A nanobody against a DUF4440 protein from Rheinheimera

The nanobody covered a largely helical surface of its target, a DUF4440 domain-containing protein from Rheinheimera. Alanines and leucines lay there among glutamines and charged side chains, with a loop and a short stretch of strand alongside. All structures and outcomes here came from computation, and none was measured.

Target sequence: MHTDIIKQQLIALEQLLVQPATRLSVELLNRHLADDFYEIAATGRCFGKADVLERLPTETPPVITQQDFNCNFLADGLAQLTYRATIQRAENESSSYSVRSSLYRYDGEKWQMVFHQGTACEPFDVAEYEAMQEKIELLEELRMAEEQLNAGAGVSNNDARAQVLARINALK

Starting nanobody: QVQLQESGGGLVQAGGSLRLSCAASGSISSNSFVTWYRQAPGKQREWVATMLILGRADYASSVEGRFTLSRDNAKNTVYLQMNSLKPEDTAVYYCNLFRGQKDYWGQGTQVTVSS

Predicted starting complex, target first:
Amino acid sequence: MHTDIIKQQLIALEQLLVQPATRLSVELLNRHLADDFYEIAATGRCFGKADVLERLPTETPPVITQQDFNCNFLADGLAQLTYRATIQRAENESSSYSVRSSLYRYDGEKWQMVFHQGTACEPFDVAEYEAMQEKIELLEELRMAEEQLNAGAGVSNNDARAQVLARINALK
Amino acid sequence: QVQLQESGGGLVQAGGSLRLSCAASGSISSNSFVTWYRQAPGKQREWVATMLILGRADYASSVEGRFTLSRDNAKNTVYLQMNSLKPEDTAVYYCNLFRGQKDYWGQGTQVTVSS
């Protein structure tokens, strides 16, 4: 349970860092990147935190998709997040495909990204994000209803569970 | 899909308080971020605060200790409590929700702090 909570926090931080508004905000970037942050781009170029903070706010934010997150806890306060991403820098350009790896470190108060690397990969099917988000929300409602039923909340939870399951099936 | 509506802005004397609301038409799940930005006339948009998952919040250094985020899940609303307001806090305040790889923005609410 504790590791599931941390996993969700790290996925959320990764998603925050690709948000266009975030990438244009020096202070928000500065707060979520460690002072010793280091990045290896898919081209093999290397960047430190100062390079990223100077570069990103002057660029047009690309459209980035992220999927297939996996989180591996390497030590207390150290985690690796991996996922697949697409990057489209302009509407008239094709997307690039990559596998991404980020390291996160906990400093006793917050998690910050300390390392990021992208590696080019073969194209993959991009997930339908809105439908997946609605399904995730419905599955969370089902999990909460099951917890209430297990605590003896009664028969009305079975009806709520059936309604949630019907909505999930309708998303297919 | 998601529509955001800010409210709670207005005119206040320095040292006063205001509470801004960002109400969403759809669910603000625990896996979504709500971020407040502000923009004063002639200046670039400035990050103010982010509601992270599980109720954790993060604040810009210019507002830390004075502003507090909170969330009412039943109302799909995030609040920004602004205390000890200064004339430098005068701006249009915007809330932003990032979900489904899309940005959702409210229309903004004006906050004016007189000296």
């Amino acid at each position: 349970m504790h590791t599931d909570i941390i996993k969700q926090q790290l996925i959320a931080l990764e998603q925050l860092l690709v948000q266009p508004a975030t990438r244009l905000s020096v202070e928000l970037l500065n707060r979520h990147l460690a002072d010793d942050f280091y990045e290896i781009a898919a081209t093999g170029r290397c960047f430190g935190k100062a390079d990223v903070l100077e570069r990103l706010p002057t660029e047009t934010p690309p459209v980035i998709t992220q999927q297939d997150f996996n989180c591996n806890f390497l030590a207390d306060g150290l985690a690796q997040l991996t996922y697949r991403a697409t990057i489209q820098r302009a509407e008239n350009e094709s997307s690039s495909y990559s596998v991404r790896s980020s390291l996160y470190r906990y400093d006793g108060e917050k998690w910050q990204m300390v390392f990021h690397q992208g590696t080019a990969c073969e194209p993959f099917d991009v997930a339908e994000y809105e439908a997946m988000q609605e399904k995730i929300e419905l599955l969370e409602e089902l999990r909460m209803a099951e917890e209430q039923l297990n605590a003896g909340a009664g028969v009305s939870n079975n009806d709520a569970r059936a309604q949630v399951l019907a909505r999930i099936n309708a998303l297919k | 899909q998601v529509q955001l509506q800010e409210s709670g802005g207005g005119l206040v004397q320095a040292g006063g308080s205001l509470r801004l609301s960002c109400a969403a038409s759809g669910s603000i799940s625990s896996n979504s971020f709500v971020t407040w930005y502000r923009q004063a006339p002639g200046k670039q948009r400035e990050w103010v605060a982010t509601m992270l998952i599980l109720g954790r919040a993060d604040y810009a250094s210019s507002v830390e200790g004075r502003f507090t985020l909170s969330r009412d899940n039943a109302k799909n609303t995030v609040y920004l409590q602004m205390n000890s307001l200064k004339p430098e806090d005068t701006a249009v305040y915007y809330c932003n929700l990032f979900r489904g790889q899309k940005d959702y923005w409210g229309q903004g609410t004006q906050v004016t702090v007189s000296s």

Residues are numbered sequentially along each chain, without an antibody numbering scheme. The starting nanobody served as the first running best, and swaps were carried forward only where stated.

Trial 1 made the swaps I53P/R56L/D58E in CDR2, and the predicted consequence was preserved binding. Proline kept contact with target A12 but lost Q8 and Q9. Leucine lay against target Q9, where arginine had reached K110 and the E109 backbone. Glutamate added a salt bridge to target R31 and contact with H32. Gains and losses may have cancelled, and the running best stayed unchanged.

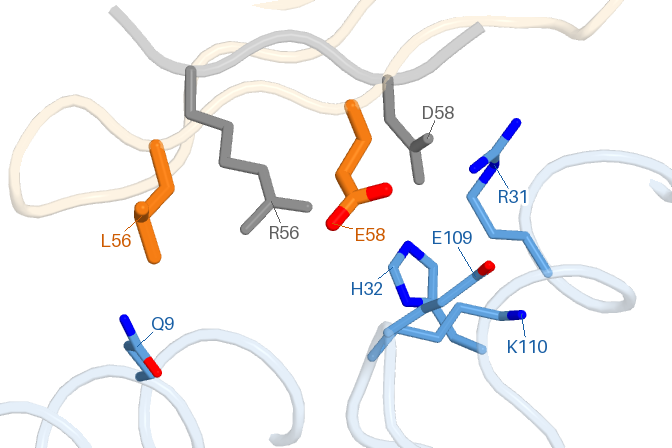
D58E and R56L near target Q9, R31, H32, E109 and K110, with old side chains gray, new ones orange and target residues blue. Throughout, dashed lines are the polar contacts of just the one model drawn; the description keeps to bonds found in a majority of the models.

In trial 2, with S27Y/S29I/F98S, the complex was expected to form far less readily. Both CDR1 serines had sat by target E137, while F98 in CDR3 had covered target Q19 and P20. The variant could not be placed reliably, so blaming either the lost ring or the added bulk would be a guess.

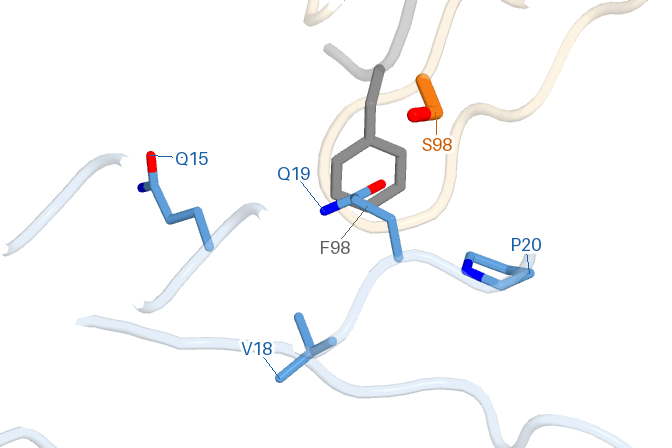
F98S beside target Q15, V18, Q19 and P20.

Trial 3, S32D in CDR1, gave a binder predicted to be far looser than the running best. The serine had made no consistent target contact, and no dependable arrangement emerged with aspartate. Contacts did not explain this, though the new charge may have disturbed the loop.

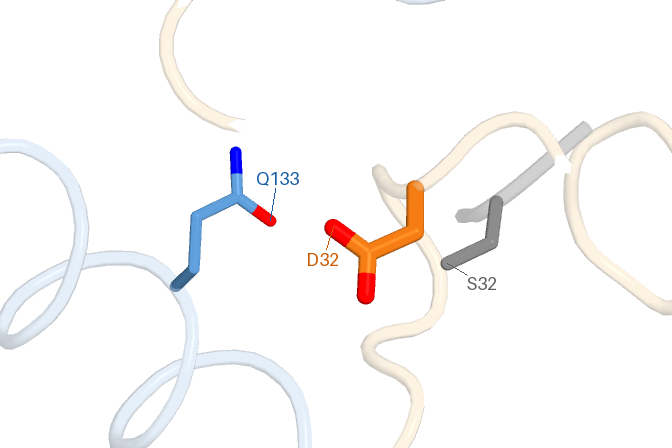
S32D near target Q133.

Trial 4 introduced S27R/Q101Y/K102I, and the computed consequence was strengthened binding. In CDR3, glutamine had simply rested on target T65. Tyrosine spread across target V18, T65, Q66 and Y129 and hydrogen-bonded to Q15 and Q66, as suits a broad ring with a polar tip. In CDR1, arginine formed a salt bridge with target E141, while K102I gave up one with target E130. No swap could take sole credit, and all three were carried forward.

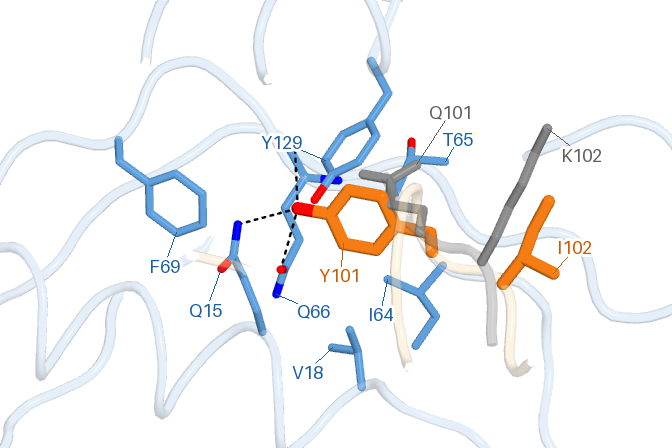
Q101Y and K102I with target Q15, V18, T65, Q66 and Y129.

With R27S/F33L/Y101R in trial 5, the complex was predicted to form far less readily. Leucine in CDR1 kept the phenylalanine's contacts with target A12, Q15 and L16. Serine, however, lost the bridge to target E141, and arginine at 101 retained only target T65. Those losses seemed the likelier causes.

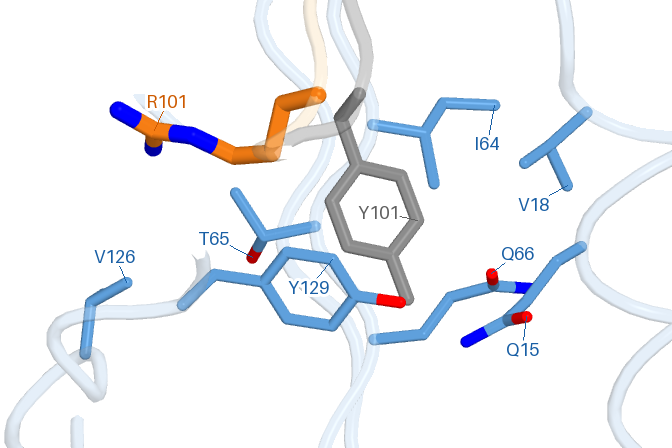
Y101R among target Q15, V18, T65, Q66 and Y129.

Trial 6, L54F in CDR2, was modelled as tighter than the running best. Leucine had only grazed target I5, whereas phenylalanine lay against I5, Q8, Q9, E140 and R143. The larger ring apparently spanned two helical segments, using the carbon-rich stems of their polar side chains as packing surface. The swap was kept.

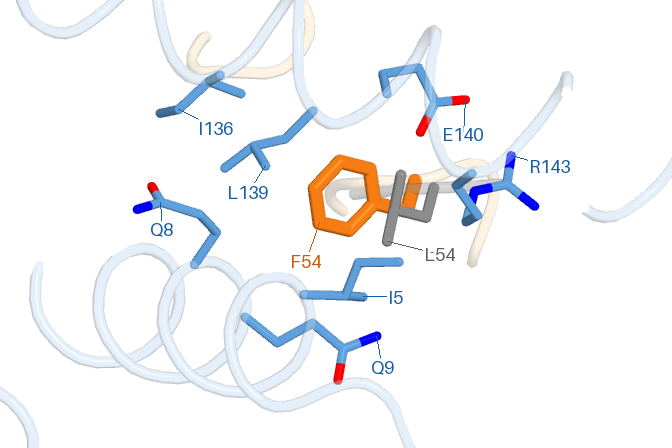
L54F among target I5, Q8, Q9, E140 and R143.

Trial 7 made D58G/N96E, and the predicted consequence was greatly weakened binding. The aspartate had formed a salt bridge with target R31 and a hydrogen bond with H32, and the CDR3 asparagine had hydrogen-bonded to target Q19. Glycine has no side chain and glutamate lacks asparagine's donor group, so either could have hurt, but the variant yielded no trustworthy structure.

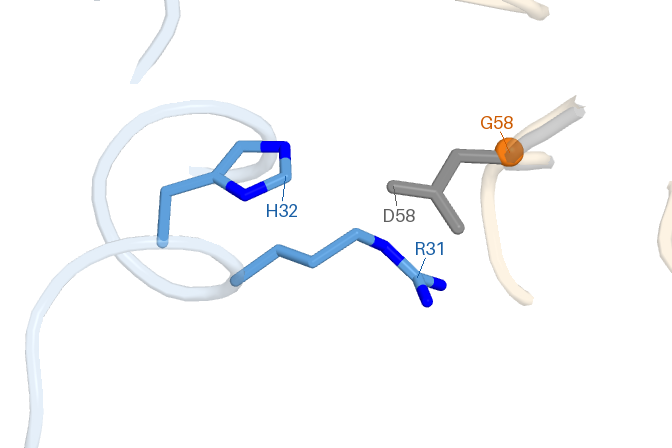
D58G by target R31 and H32, with the variant laid onto the earlier design's pose.

After S29G in trial 8, the complex was expected to form about as readily. Glycine lost the serine's hydrogen bond to target Q133 and only brushed Q133 and E137. The backbone of binder N31 gained hydrogen bonds to target Y129 and Q133, perhaps compensating. Serine was retained.

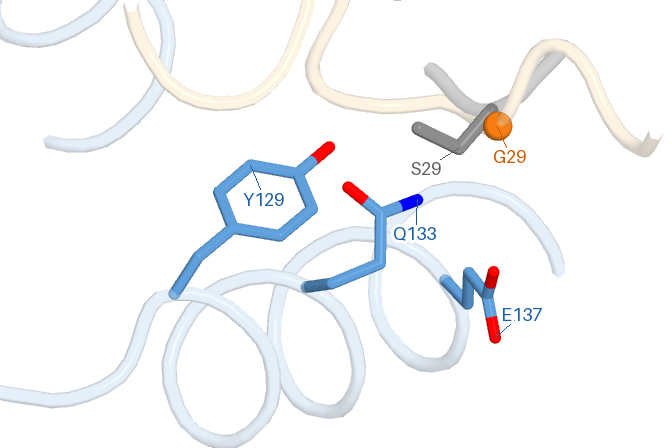
S29G near target Y129, Q133 and E137.

Trial 9, R27I/L52M/Y101F, was computed to be far looser than the running best. Isoleucine met target E141, and methionine in CDR2 met target L13 and L16. Phenylalanine kept most of the tyrosine's packing but, lacking the hydroxyl, lost the hydrogen bonds to target Q15 and Q66. That may have mattered, although binder F54 also slipped off target I5 and Q9.

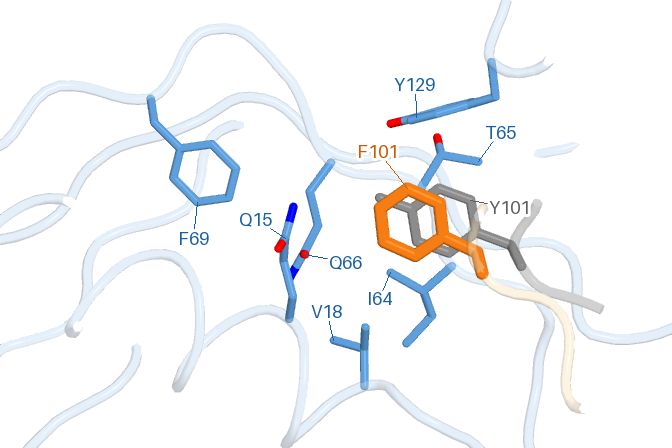
Y101F among target Q15, V18, I64, T65, Q66 and Y129.

Trial 10 made F54Y, and the modelled consequence was weakened binding. Tyrosine kept target I5 but lost Q8, Q9, E140 and R143. The added hydroxyl probably fitted poorly between the helices and displaced the ring.

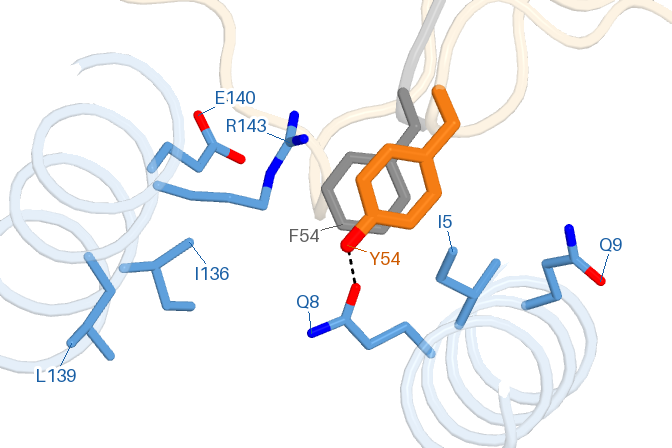
F54Y with target I5, Q8, Q9, E140 and R143.

With the reversion R27S in trial 11, the complex was predicted to form less readily. Arginine had no stable target contact in the running best, and serine had none either, so direct contacts did not explain the drop. Longer-range attraction to nearby target glutamates was one possibility.

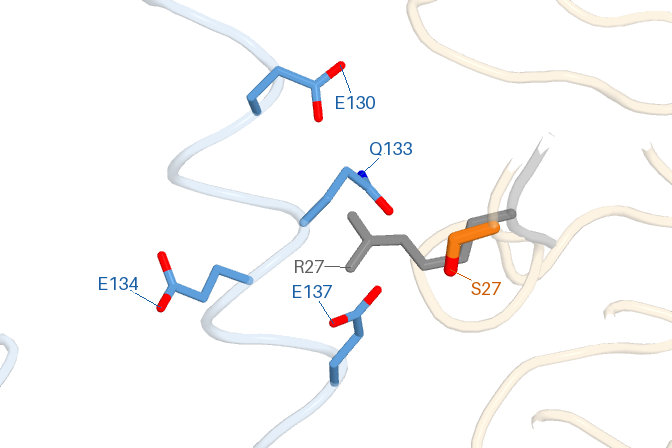
R27S near target E130, Q133, E134 and E137.

Trial 12, I53P/Y101Q/D103E, gave a binder expected to be far looser than the running best. Proline again lost target Q8 and Q9. Glutamine held target T65 and Q66 but let go of Q15, V18 and I64. Glutamate in CDR3 kept the hydrogen bond to target Q19 and also reached P20 and A21, apparently too little to offset the losses.

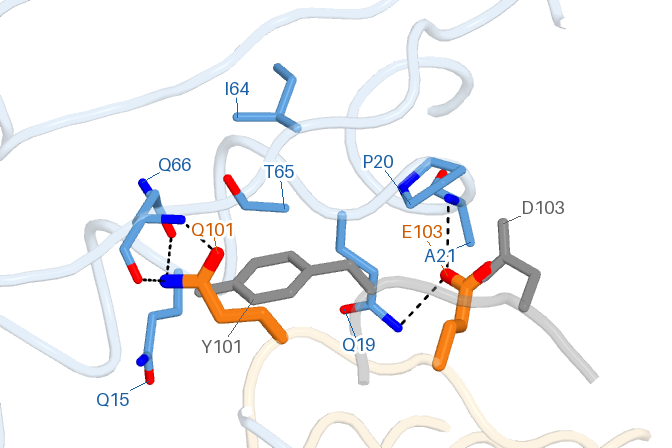
Y101Q and D103E with target Q15, Q19, P20, A21, T65 and Q66.

Trial 13 made Y101N, and the computed consequence was greatly weakened binding. The short amide merely skimmed target I64 and T65, giving up the ring's packing and the hydrogen bonds to Q15 and Q66. This single swap showed that the tyrosine mattered in its own right.

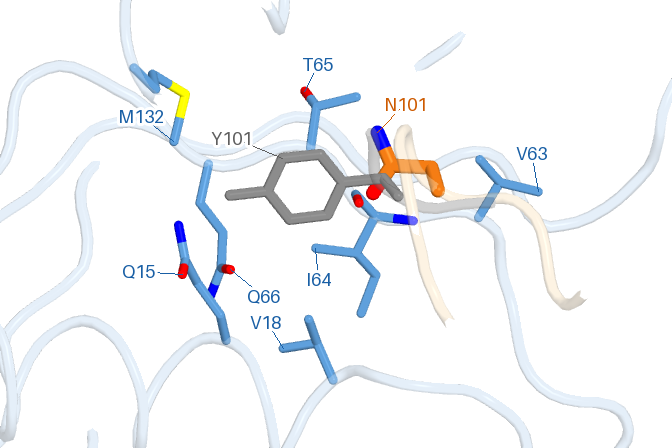
Y101N among target Q15, V18, I64, T65 and Q66.

After R27Y/R99S in trial 14, the complex was expected to form less readily. Neither residue at binder position 27 held a steady contact. In CDR3, R99 had leaned on target Y129 and paired with E130, and serine did neither. Removing positive charge beside an acidic region was a plausible cost.

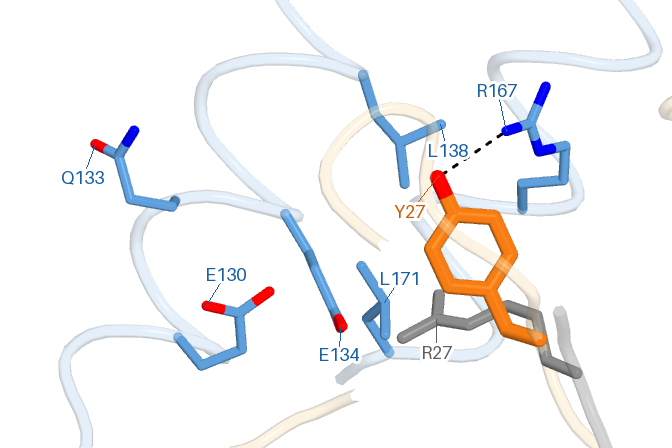
R27Y near target E130, Q133, E134 and R167.

Trial 15, N31Q/F98L, was predicted to be far looser than the running best. In CDR1, asparagine had lain against target Q133 and I136, whereas glutamine only grazed Q8 and A12. Leucine kept target Q19 but traded P20 for L16. Contacts changed elsewhere too, suggesting that the whole binder had shifted.

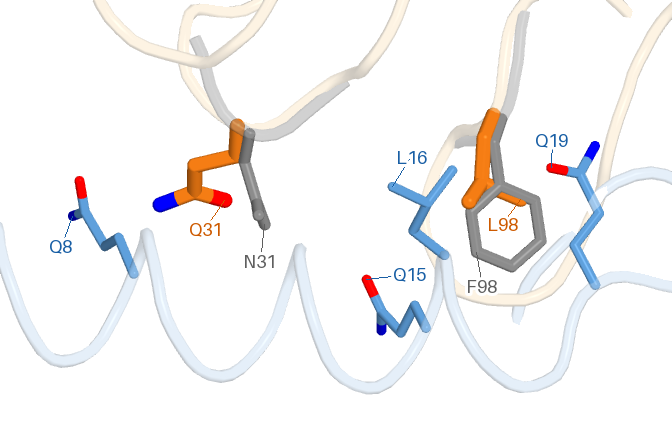
N31Q and F98L by target Q8, Q15, L16 and Q19, with the old binder laid onto the new pose.

Trial 16 made F98Y/R99L, and the predicted consequence was weakened binding. Tyrosine covered target Q19 and P20 as phenylalanine had. Leucine kept target Y129 but could not pair with E130, a likely cost. Binder Y101 also lost contact with target Q15 through its hydrogen bond and came away from V18 and I64.

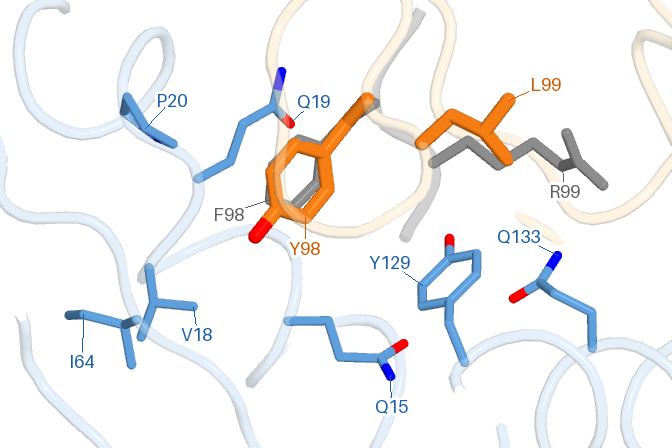
F98Y and R99L with target Q15, V18, Q19, P20 and Y129.

With D58E/F98Y in trial 17, the complex was expected to form more readily. Glutamate kept contact with target R31 and the hydrogen bond to H32, though without the salt bridge, and tyrosine stayed on target Q19 and P20. Binder S29 and Y101 lost hydrogen bonds to target Q133 and Q15, respectively. The contacts did not explain the gain, and neither swap was tested alone. Both were carried forward.

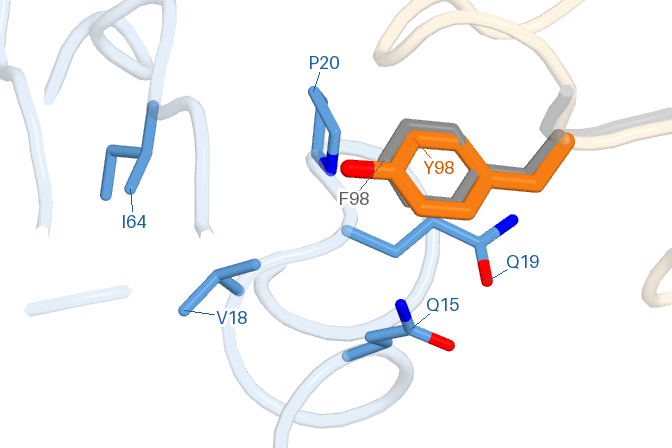
F98Y beside target Q15, V18, Q19, P20 and I64.

Trial 18, G100V in CDR3, was modelled as far looser than the running best. The glycine backbone had hydrogen-bonded to target Y129, and the valine variant found no convincing placement. A branched side chain may have clashed or prevented a turn that glycine allowed.

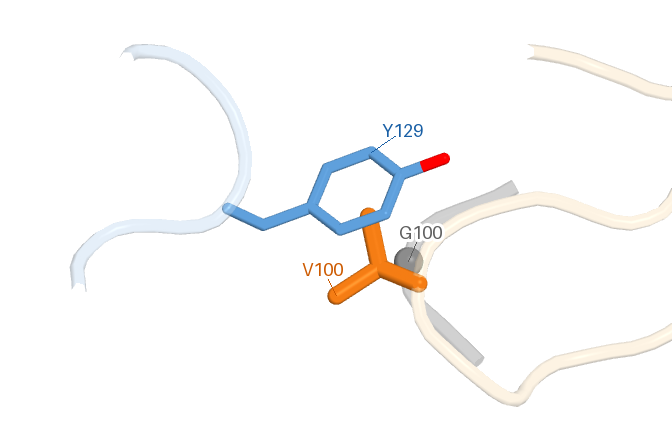
G100V by target Y129, with the variant laid onto the earlier design's pose.

The best design overall came from trial 17 and carried S27R/L54F/D58E/F98Y/Q101Y/K102I. It was predicted to bind far better than the start, with moderate confidence in its modelled interface.

Final nanobody: QVQLQESGGGLVQAGGSLRLSCAASGRISSNSFVTWYRQAPGKQREWVATMLIFGRAEYASSVEGRFTLSRDNAKNTVYLQMNSLKPEDTAVYYCNLYRGYIDYWGQGTQVTVSS

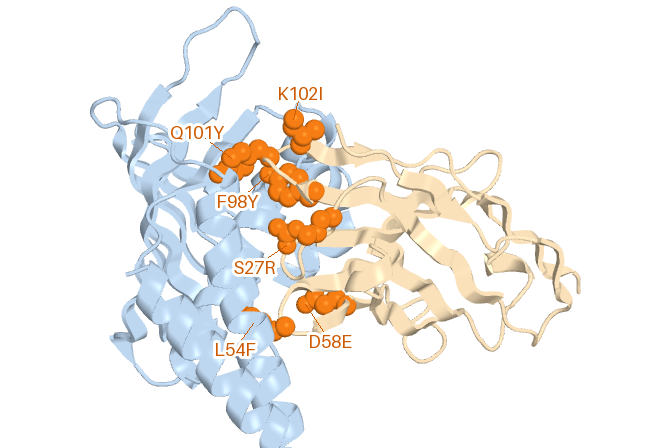
The whole final complex, with the target pale blue, the binder pale orange and side chains that differ from the start as orange spheres.

Against this target, the predictions favored well-fitted aromatic rings. The clearest were tyrosine at binder position 101, combining packing and hydrogen bonding at target T65 and Q66, and phenylalanine at 54, spanning the helices bearing target I5 and E140. Arginine was also preferred over serine at 27, near the target's glutamates. Less directly, combined swaps supported an aromatic ring at 98 over target Q19 and P20, an acidic side chain at 58 beside target R31 and H32, and arginine at 99 by target E130. Binder N96 and D103 held target Q19, while the untested framework residues Y37, W47 and W105 supplied further packing.

The predictions disfavored a hydroxyl on the ring at 54, a short amide at 101, aspartate at 32 and valine in place of G100. Every variant that gave up the tyrosine at 101 fared far worse, making it the first residue to preserve.